Researcher: What is the target, and where on it does the binder sit?

Modeller: It is a LysR family transcriptional regulator from Bacteroidota, one of a large family of bacterial DNA-binding proteins; the chain shown may be a single domain. The site combines helix residues from Phe18 to Gln29 with a strand-loop-strand stretch from Arg50 to Ile55. Arg50, Lys54 and Lys20 make it notably positive.

Researcher: These are the two chains we start from, each numbered sequentially.
Target: MFDFRLKVFDTVAKRLNFTKAANELNITQPAVTKHIKEIELNFNIKLFERNGTKIKLTKAGEILLKYTEEILVMSQMC
Starting nanobody: QVQLQESGGGLVQAGGSLRLSCAASGNTDDIDIMGWYRQAPGKEREFVAAIQLDGDADYADSVKGRFTISRDNAKNTVYLQMNSLKPEDTAVYYCASDNDDYWGQGTQVTVSS

Structure prediction before any mutation:
């Protein structure tokens, strides 16, 4: 079964905006934040960092995005 | 499109206080982060404070403990309460949102000694 939290991460990484990702996924912004924090806690990493009004992926976030995109592409091929 | 409108700037003596407001209008549904930058004459624009939709805030070290950012999501408005103002806080203060996609016109804050 595919983990929805990876879809949430992929959406935030593409939009670089938690509220926009929430709107796209039809869930709340606090739910997006919760899903991201669950991934971060499980792996003891940070996926995003904030600099002023900007957010960006950390190095760990970039690595996870590469694997997440591969996983999502493979799931569609089934 | 989003329009940002600042208000509340002015002249104040050192040690005084001002409260800036920034109201967002237009397609505001996707706005997540709103915040403030400032630019003094001859200097680069610098970050002051930002706040997420959920209320999580961040501050530049130079203003921590003196400035407080807050947000009224029902009004799509962000506020900057500036206390214990110093002459070095003199600048044009700009409201900005989400990856610097939107900027206000700026409001002048002048702190006299």
């Amino acid at each position: 079964m595919f983990d929805f939290r990876l879809k949430v991460f992929d959406t935030v990484a593409k939009r670089l905006n938690f509220t926009k990702a929430a709107n796209e996924l039809n869930i709340t912004q606090p739910a997006v934040t919760k899903h991201i924090k669950e991934i971060e806690l499980n792996f003891n990493i940070k996926l995003f960092e904030r600099n002023g009004t900007k957010i960006k992926l950390t190095k760990a976030g970039e690595i996870l995005l590469k694997y997440t995109e591969e996983i999502l592409v493979m799931s569609q091929m089934c | 499109q989003v329009q940002l409108q600042e208000s509340g700037g002015g002249l104040v003596q050192a040690g005084g206080s001002l409260r800036l407001s920034c109201a967002a209008s237009g397609n505001t549904d996707d706005i997540d982060i709103m915040g403030w930058y400032r630019q003094a004459p001859g200097k680069e624009r610098e970050f002051v404070a930002a706040i997420q939709l959920d209320g999580d805030a961040d501050y530049a070290d130079s203003v921590k403990g003196r400035f407080t950012i807050s947000r009224d999501n029902a009004k799509n408005t962000v506020y900057l309460q500036m206390n214990s103002l110093k002459p070095e806080d003199t600048a044009v203060y700009y409201c900005a949102s989400d990856n610097d996609d939107y900027w206000g016109q700026g409001t002048q804050v002048t702190v006299s000694s």
How does the starting nanobody hold on?

Modeller: In the model, its CDR1 acids Asp29, Asp30 and Asp32 bond around the target's Asn17 to Asn23. In CDR2, Gln52 and Asp56 engage Arg50. In CDR3, Asn99 and Asp100 hold the Thr53 and Lys54 side. Every structure and every binding outcome we discuss is a computer model's judgement of the interface, not a measurement.

Researcher: First round: does p.Ile33Leu + p.Gly35Ala + p.Asp100Tyr, in CDR1 and CDR3, damage binding?

Modeller: It does; predicted binding suffers badly, and the parent sequence stays. In the parent, Ile33 packs against the target's Thr53, Gly35 sits close by, and Asp100 hydrogen-bonds Thr53 and forms a salt bridge with Lys54. The variant has no trustworthy modelled placement, so its new contacts can't be read. One inference is that tyrosine can't replace aspartate's negative charge beside Lys54, but the three edits aren't separated.

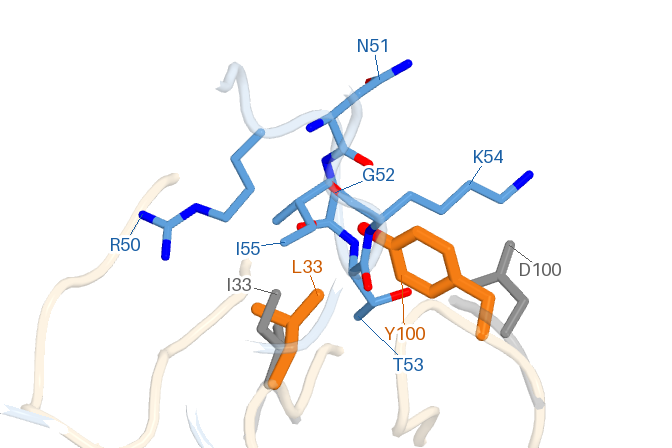
p.Asp100Tyr and p.Ile33Leu laid onto the earlier pose, old side chains gray and new ones orange, with target residues Arg50 to Ile55 in blue. The close-ups each come from a single predicted structure, whose polar contacts are dashed; the text counts only contacts that most of the models share.

Researcher: Which way does p.Leu53Tyr + p.Asp56Ser + p.Asn99Tyr shift affinity?

Modeller: Downward; affinity is predicted to drop, so the parent sequence is unchanged. Before the edits, CDR2's Leu53 packs on the target's Thr19, and Asp56 holds Arg50 by a salt bridge and a backbone hydrogen bond. CDR3's Asn99 bonds to the backbone of Leu16 and Ile55, and pairs backbone to backbone with Thr53. The model can't settle the variant's pose. Perhaps the larger tyrosine crowds position 99, though any of the three could be responsible.

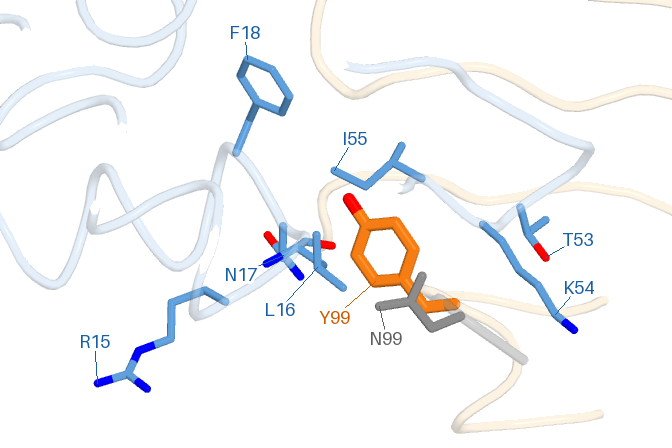
p.Asn99Tyr laid onto the earlier pose, near target residues Asn17, Phe18, Thr53 and Lys54.

Researcher: True or false: p.Gln52Phe in CDR2 and the parent sequence bind about equally?

Modeller: True; they are predicted to be about equal, and the parent sequence is kept. Gln52 both hydrogen-bonds and packs on the target's Arg50; Phe52 only packs there. Elsewhere, Asp32 gains a bond to the Thr19 backbone and Ile33 touches Lys54, while Asp29, Leu53 and Asn99 each lose a contact. My inference is that an aromatic face against arginine roughly repays the lost hydrogen bond.

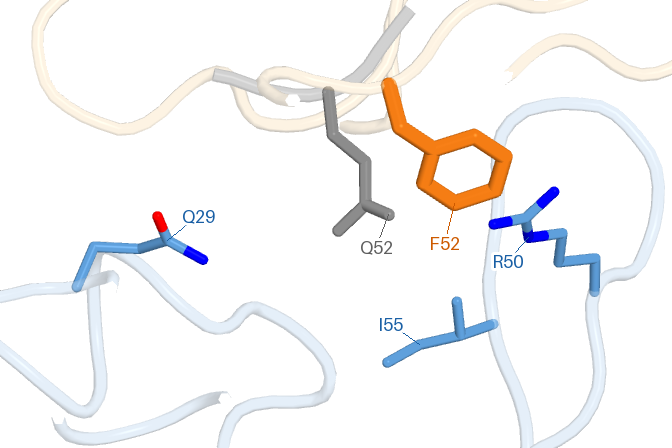
p.Gln52Phe, with target residues Gln29, Arg50 and Ile55.

Researcher: Should I expect p.Gln52Phe + p.Asp56Ser + p.Asn99Val to boost binding?

Modeller: Yes, a boost is predicted, and all three edits carry forward into a new parent sequence. Phe52 packs on the target's Arg50. Ser56 swaps the salt bridge there for a hydrogen bond, and Val99 gives up Asn99's bonds for light contact with Asn17, Lys20 and Lys54. The backbone of Asp98 gains a bond to Lys54. Since p.Gln52Phe alone is neutral, the gain seems to need p.Asp56Ser, p.Asn99Val or both; the contacts don't say which.

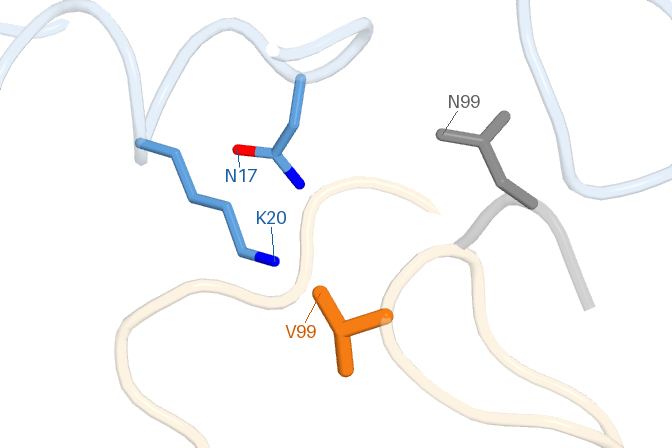
p.Asn99Val, the old binder laid onto the new pose, near target residues Asn17 and Lys20.

Researcher: Is p.Phe52Ser + p.Ser97Gly + p.Val99Tyr predicted to be the better binder?

Modeller: No, it is predicted to be far worse, and the parent sequence holds. Phe52 packs on the target's Arg50, Ser97 lies near Thr53 and Lys54, and Val99 lightly touches Asn17, Lys20 and Lys54. With the edits, the model finds no reliable way to dock the nanobody. Serine is probably too small to cover Arg50 as phenylalanine does, but the blame can't be divided among the three.

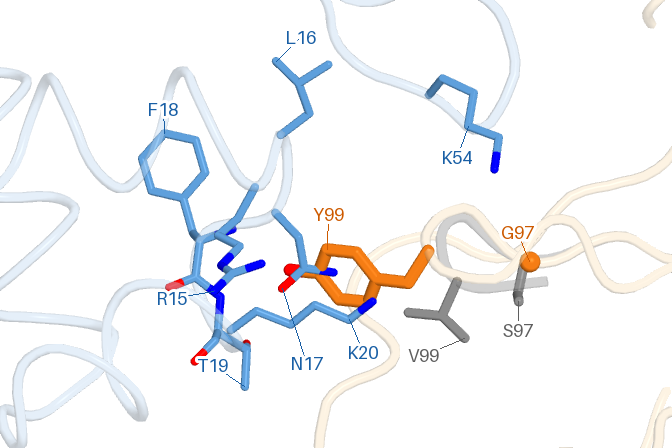
p.Val99Tyr and p.Ser97Gly laid onto the earlier pose, near target residues Asn17, Lys20 and Lys54.

Researcher: Does p.Asp30Ser + p.Gly35Asp + p.Asp54Asn, across CDR1 and CDR2, damage binding?

Modeller: It does; predicted binding suffers severely, and the parent sequence stays. Asp30 packs on the target's Lys20 and hydrogen-bonds Asn17 and Asn23, the first through its backbone. Gly35 sits near Thr53, and Asp54 forms a salt bridge with Arg50. The variant's contacts are unknown, as its modelled pose isn't dependable. Uncharged serine is plausibly a weaker partner for Lys20, but this round doesn't isolate it.

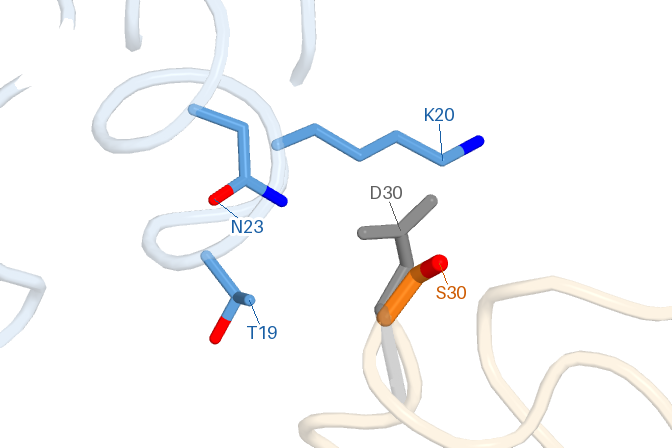
p.Asp30Ser laid onto the earlier pose, near target residues Thr19, Lys20 and Asn23.

Researcher: Which way does p.Asp58Tyr, at the end of CDR2, shift affinity?

Modeller: Downward; a drop is predicted, so the parent sequence remains. Asp58 makes a salt bridge with the target's Arg50. Tyr58 instead packs on Arg50 and Gly52 and bonds to Gly52's backbone, while neighbouring Ser56 loses its hydrogen bond to Arg50. The new contacts don't pay off, possibly because the bulky ring crowds Ser56.

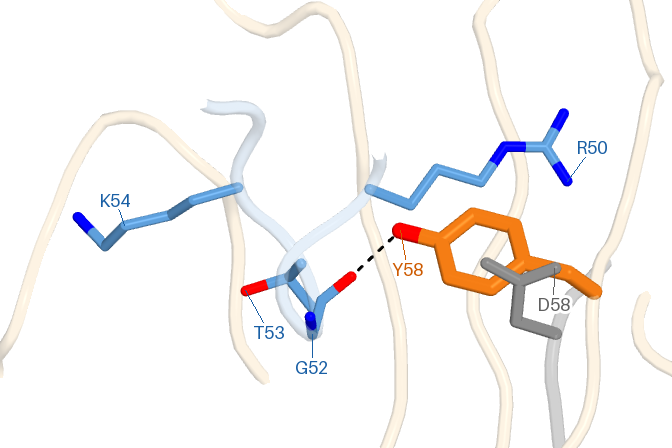
p.Asp58Tyr, with target residues Arg50, Gly52, Thr53 and Lys54.

Researcher: True or false: p.Ile33Leu + p.Asp58Phe + p.Val99Trp binds about as well as the parent sequence?

Modeller: False; the variant is predicted to bind far worse, and the parent sequence is retained. Ile33 packs on the target's Thr53 and Lys54, Asp58 pairs with Arg50, and Val99 makes only light contact. No believable pose emerges to show what replaces them. The big aromatics at 58 and 99 may simply be too bulky, though p.Ile33Leu could contribute too.

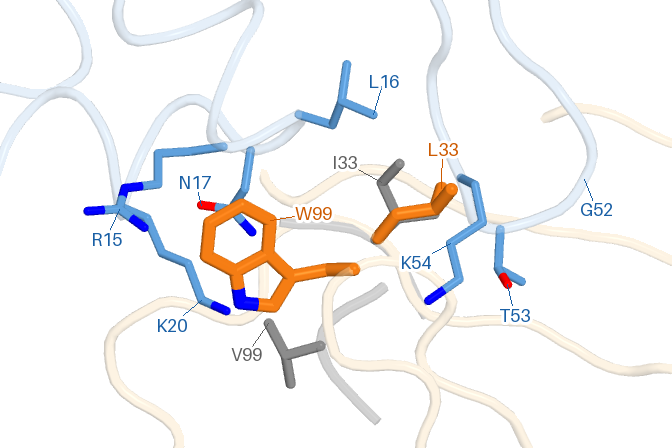
p.Val99Trp and p.Ile33Leu laid onto the earlier pose, near target residues Asn17, Lys20, Thr53 and Lys54.

Researcher: Should I expect p.Phe52Gln, which restores the starting residue, to boost binding?

Modeller: No, expect a large predicted decline; Phe52 stays in the parent sequence. Gln52 still packs on the target's Arg50, but Ser56 loses its hydrogen bond to that arginine. The same swap is neutral in the starting design, so phenylalanine's value appears to depend on its neighbours, probably Ser56 or Val99. The contact changes look small for so large a fall.

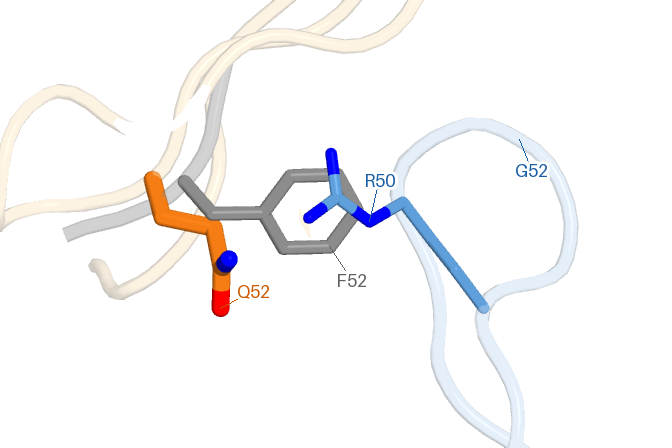
p.Phe52Gln, with target residues Arg50 and Gly52.

Researcher: Is p.Asp32His + p.Ser56Asp + p.Ala96Asn predicted to be the better binder?

Modeller: No, predicted far worse, and the parent sequence stands. In CDR1, Asp32 hydrogen-bonds the target's Thr19 and the backbones of Phe18 and Thr19. Ser56 bonds to Arg50, and Ala96 of CDR3 lies near Thr53. The variant's docking is too uncertain to interpret. Histidine, bulkier and without aspartate's acid group, probably can't reproduce the Asp32 bonds, but the other two edits cloud the verdict.

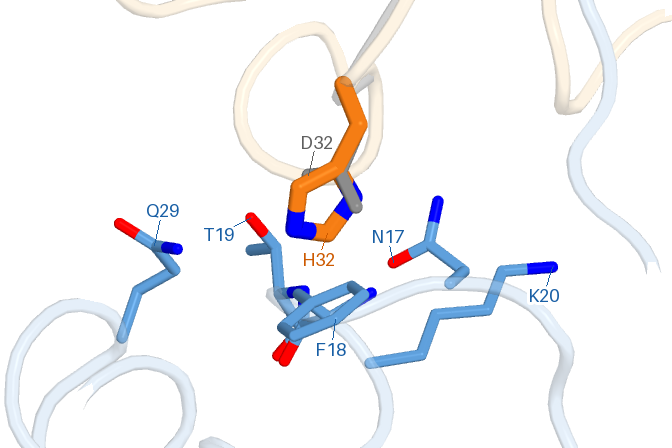
p.Asp32His laid onto the earlier pose, near target residues Asn17, Phe18, Thr19 and Gln29.

Researcher: Does p.Asp58Asn damage binding?

Modeller: It doesn't; predicted binding improves, and Asn58 joins the parent sequence. Asp58's salt bridge with the target's Arg50 gives way to a light touch, and Asp32 stops packing on Phe18, while Tyr37 in the framework gains a hydrogen bond to Thr53. Asp54 still pairs with Arg50, so the second acid may be dispensable. That explains tolerance better than it explains a gain.

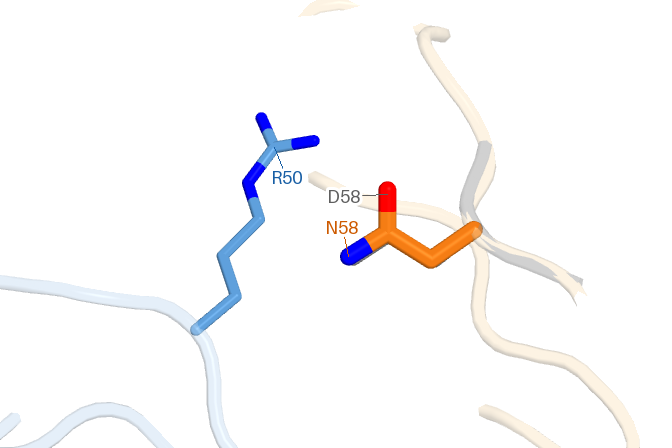
p.Asp58Asn beside target residue Arg50.

Researcher: Which way does p.Asp32Glu, which keeps the charge, shift affinity?

Modeller: Sharply downward, by prediction, so Asp32 remains in the parent sequence. Glu32 keeps the hydrogen bonds to the target's Phe18 and Thr19 and even packs on Asn17, Phe18 and Thr19. But Tyr37 loses its hydrogen bond to Thr53, and Leu53 no longer packs on Gln29. The longer side chain probably disturbs the fit around it.

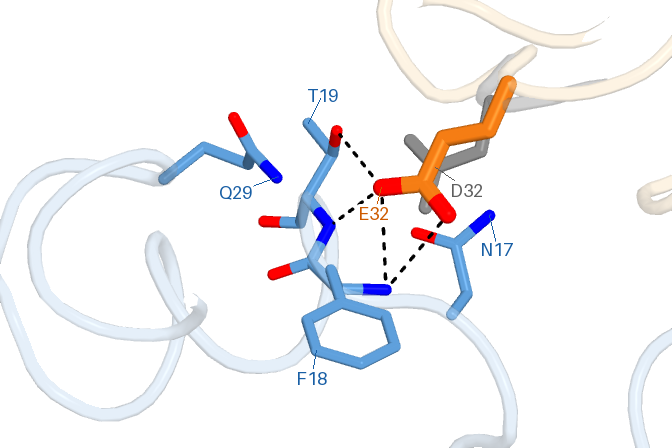
p.Asp32Glu, with target residues Asn17, Phe18, Thr19 and Gln29.

Researcher: True or false: p.Ser97His in CDR3 and the parent sequence bind about equally?

Modeller: False; the variant is predicted to bind worse, and the parent sequence is unchanged. Both Ser97 and His97 only graze the target's Thr53 and Lys54. The differences lie nearby: Val99's backbone gains a bond to Lys20, but Tyr37 loses its hydrogen bond to Thr53 and Asp98's backbone loses its bond to Lys54. Histidine's extra size may shift the loop.

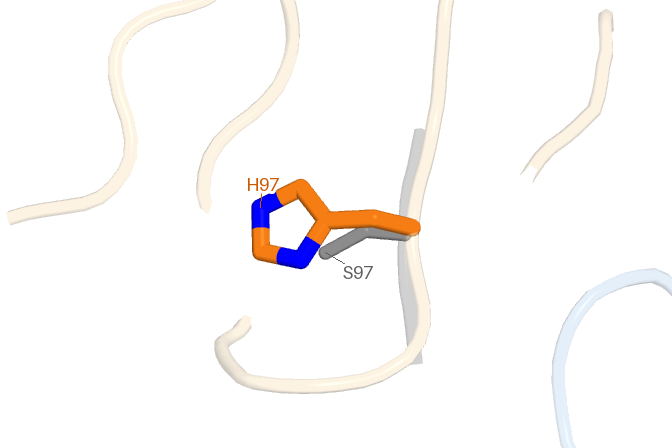
p.Ser97His, with no target residue close enough to be drawn.

Researcher: Should I expect p.Leu53Asp + p.Asn58Ala + p.Asp98Lys to boost binding?

Modeller: No, expect a steep predicted decline; the parent sequence stays. Leu53 packs on the target's Gln29, Asn58 lightly touches Arg50, and Asp98 bonds to Asn17 and, through its backbone, to Lys54. The model can't place the variant convincingly. A lysine at 98 would bring positive charge towards Lys54, a likely repulsion, though the edits come as a set.

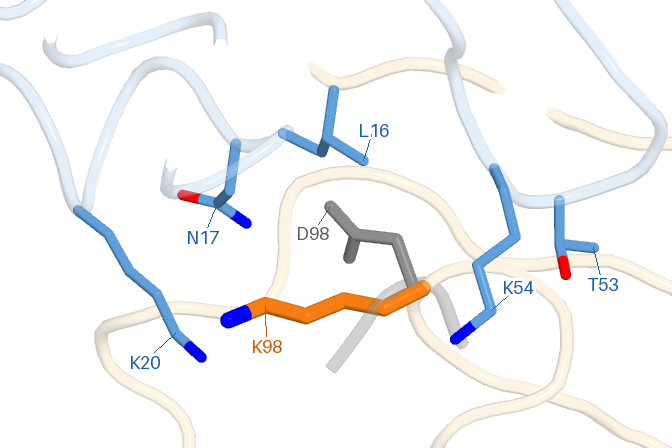
p.Asp98Lys laid onto the earlier pose, near target residues Asn17, Lys20, Thr53 and Lys54.

Researcher: Is p.Ser56Trp + p.Val99Leu + p.Asp100Phe predicted to be the better binder?

Modeller: No, predicted far worse, with no change to the parent sequence. Ser56 hydrogen-bonds the target's Arg50; Val99 and Asp100 make only slight contacts, both reaching Lys54. Again the predicted pose is too shaky to show replacements. Tryptophan is probably too large for serine's place, but no single edit can be blamed.

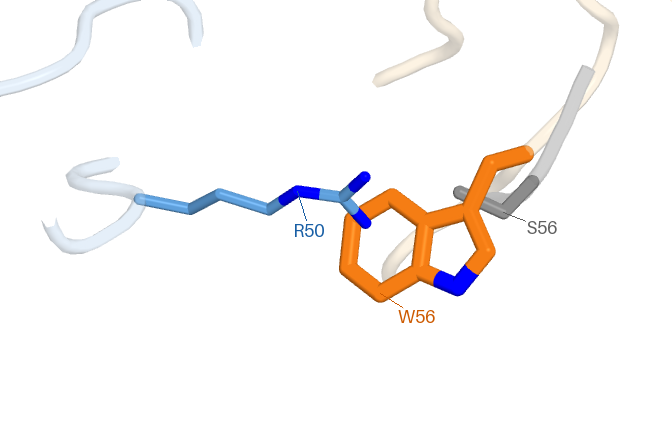
p.Ser56Trp laid onto the earlier pose, beside target residue Arg50.

Researcher: Does p.Phe52Trp + p.Ser56Asp + p.Val99Asn damage binding?

Modeller: It does; predicted binding suffers heavily, and the parent sequence holds. Trp52 packs on the target's Phe18, Arg50 and Ile55, and Asp56 regains a salt bridge with Arg50. Against that, Asn99 has no lasting contact, Asp54 loses its salt bridge with Arg50, and Asp98's backbone loses Lys54. Asp100 replaces Asp101 as Lys54's salt-bridge partner. These trades don't clearly explain so large a drop.

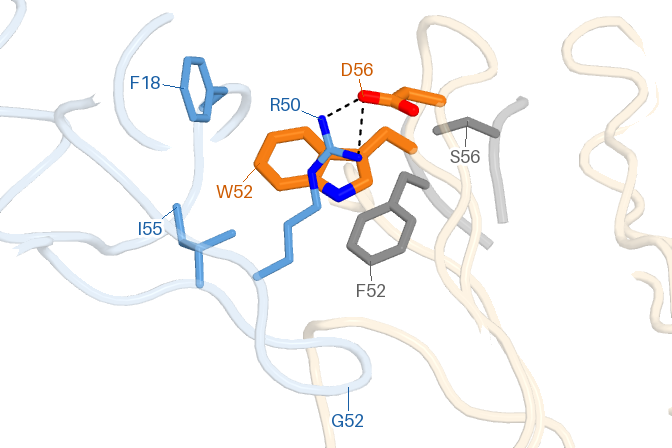
p.Phe52Trp and p.Ser56Asp, with target residues Phe18, Arg50, Gly52 and Ile55.

Researcher: Which way does p.Ile33Ala in CDR1 shift affinity?

Modeller: Downward; a drop is predicted, and Ile33 stays. Ala33 still packs on the target's Thr53 but no longer on Lys54, and Tyr37 loses its hydrogen bond to Thr53. Asp32 packing on Phe18 and a Ser97 backbone bond to Thr53 don't compensate. The smaller side chain likely leaves too little greasy surface.

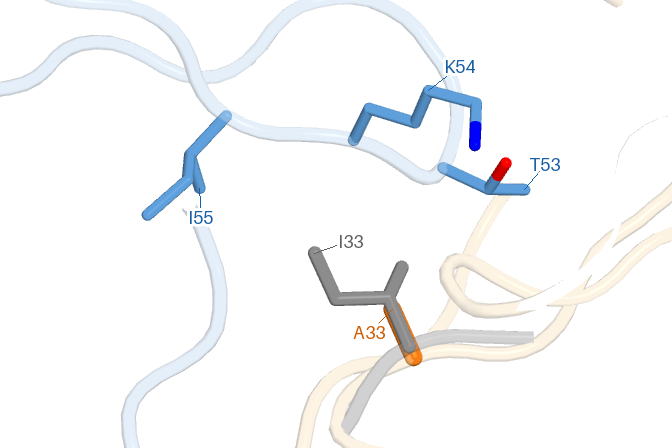
p.Ile33Ala, with target residues Thr53, Lys54 and Ile55.

Researcher: That is the last round. Where does the parent sequence end up?

Modeller: It carries p.Gln52Phe + p.Asp56Ser + p.Asp58Asn + p.Asn99Val, and is predicted to bind far better than the start, with moderate confidence in the interface.
Final nanobody: QVQLQESGGGLVQAGGSLRLSCAASGNTDDIDIMGWYRQAPGKEREFVAAIFLDGSANYADSVKGRFTISRDNAKNTVYLQMNSLKPEDTAVYYCASDVDDYWGQGTQVTVSS

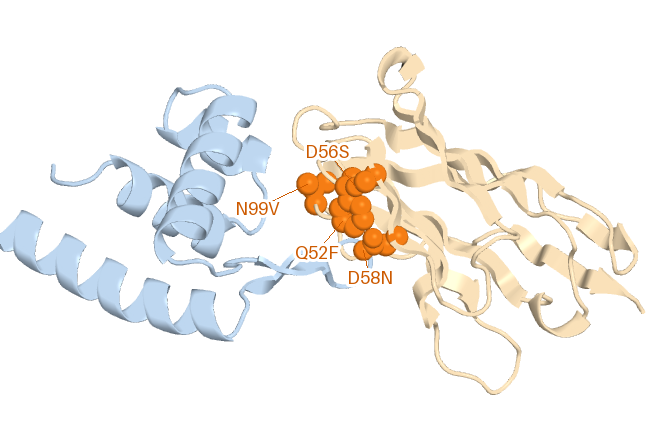
The whole final complex, target pale blue and binder pale orange, with the side chains that differ from the start as orange spheres.

Researcher: So what does this target want from a binder?

Modeller: The predictions favor four things. Around the target's Arg50, they favor Phe52, a small polar Ser56, and Asp54 as the acid, with Asn58 beside them; a bulky Tyr58 does worse. Phe52 pays off only in the right surroundings.

Against Phe18 and Thr19, they favor aspartate at 32, and even glutamate costs a lot. Against Thr53 and Lys54, they favor a full-sized Ile33 rather than alanine, with Tyr37, never varied, bonding to Thr53.

In CDR3, they favor Ser97 over histidine. Val99 belongs to the improved set, while tyrosine, tryptophan, leucine and asparagine there appear only in losing combinations. Asp30 and Asp98 suit Asn17 and the nearby lysines, but their replacements are tested only in groups, so their individual worth stays uncertain.

What to avoid is bulk pushed into tight spots, positive charge facing the lysines, and counting contacts as if more always meant better: Tyr58 and Glu32 both add packing and still lose.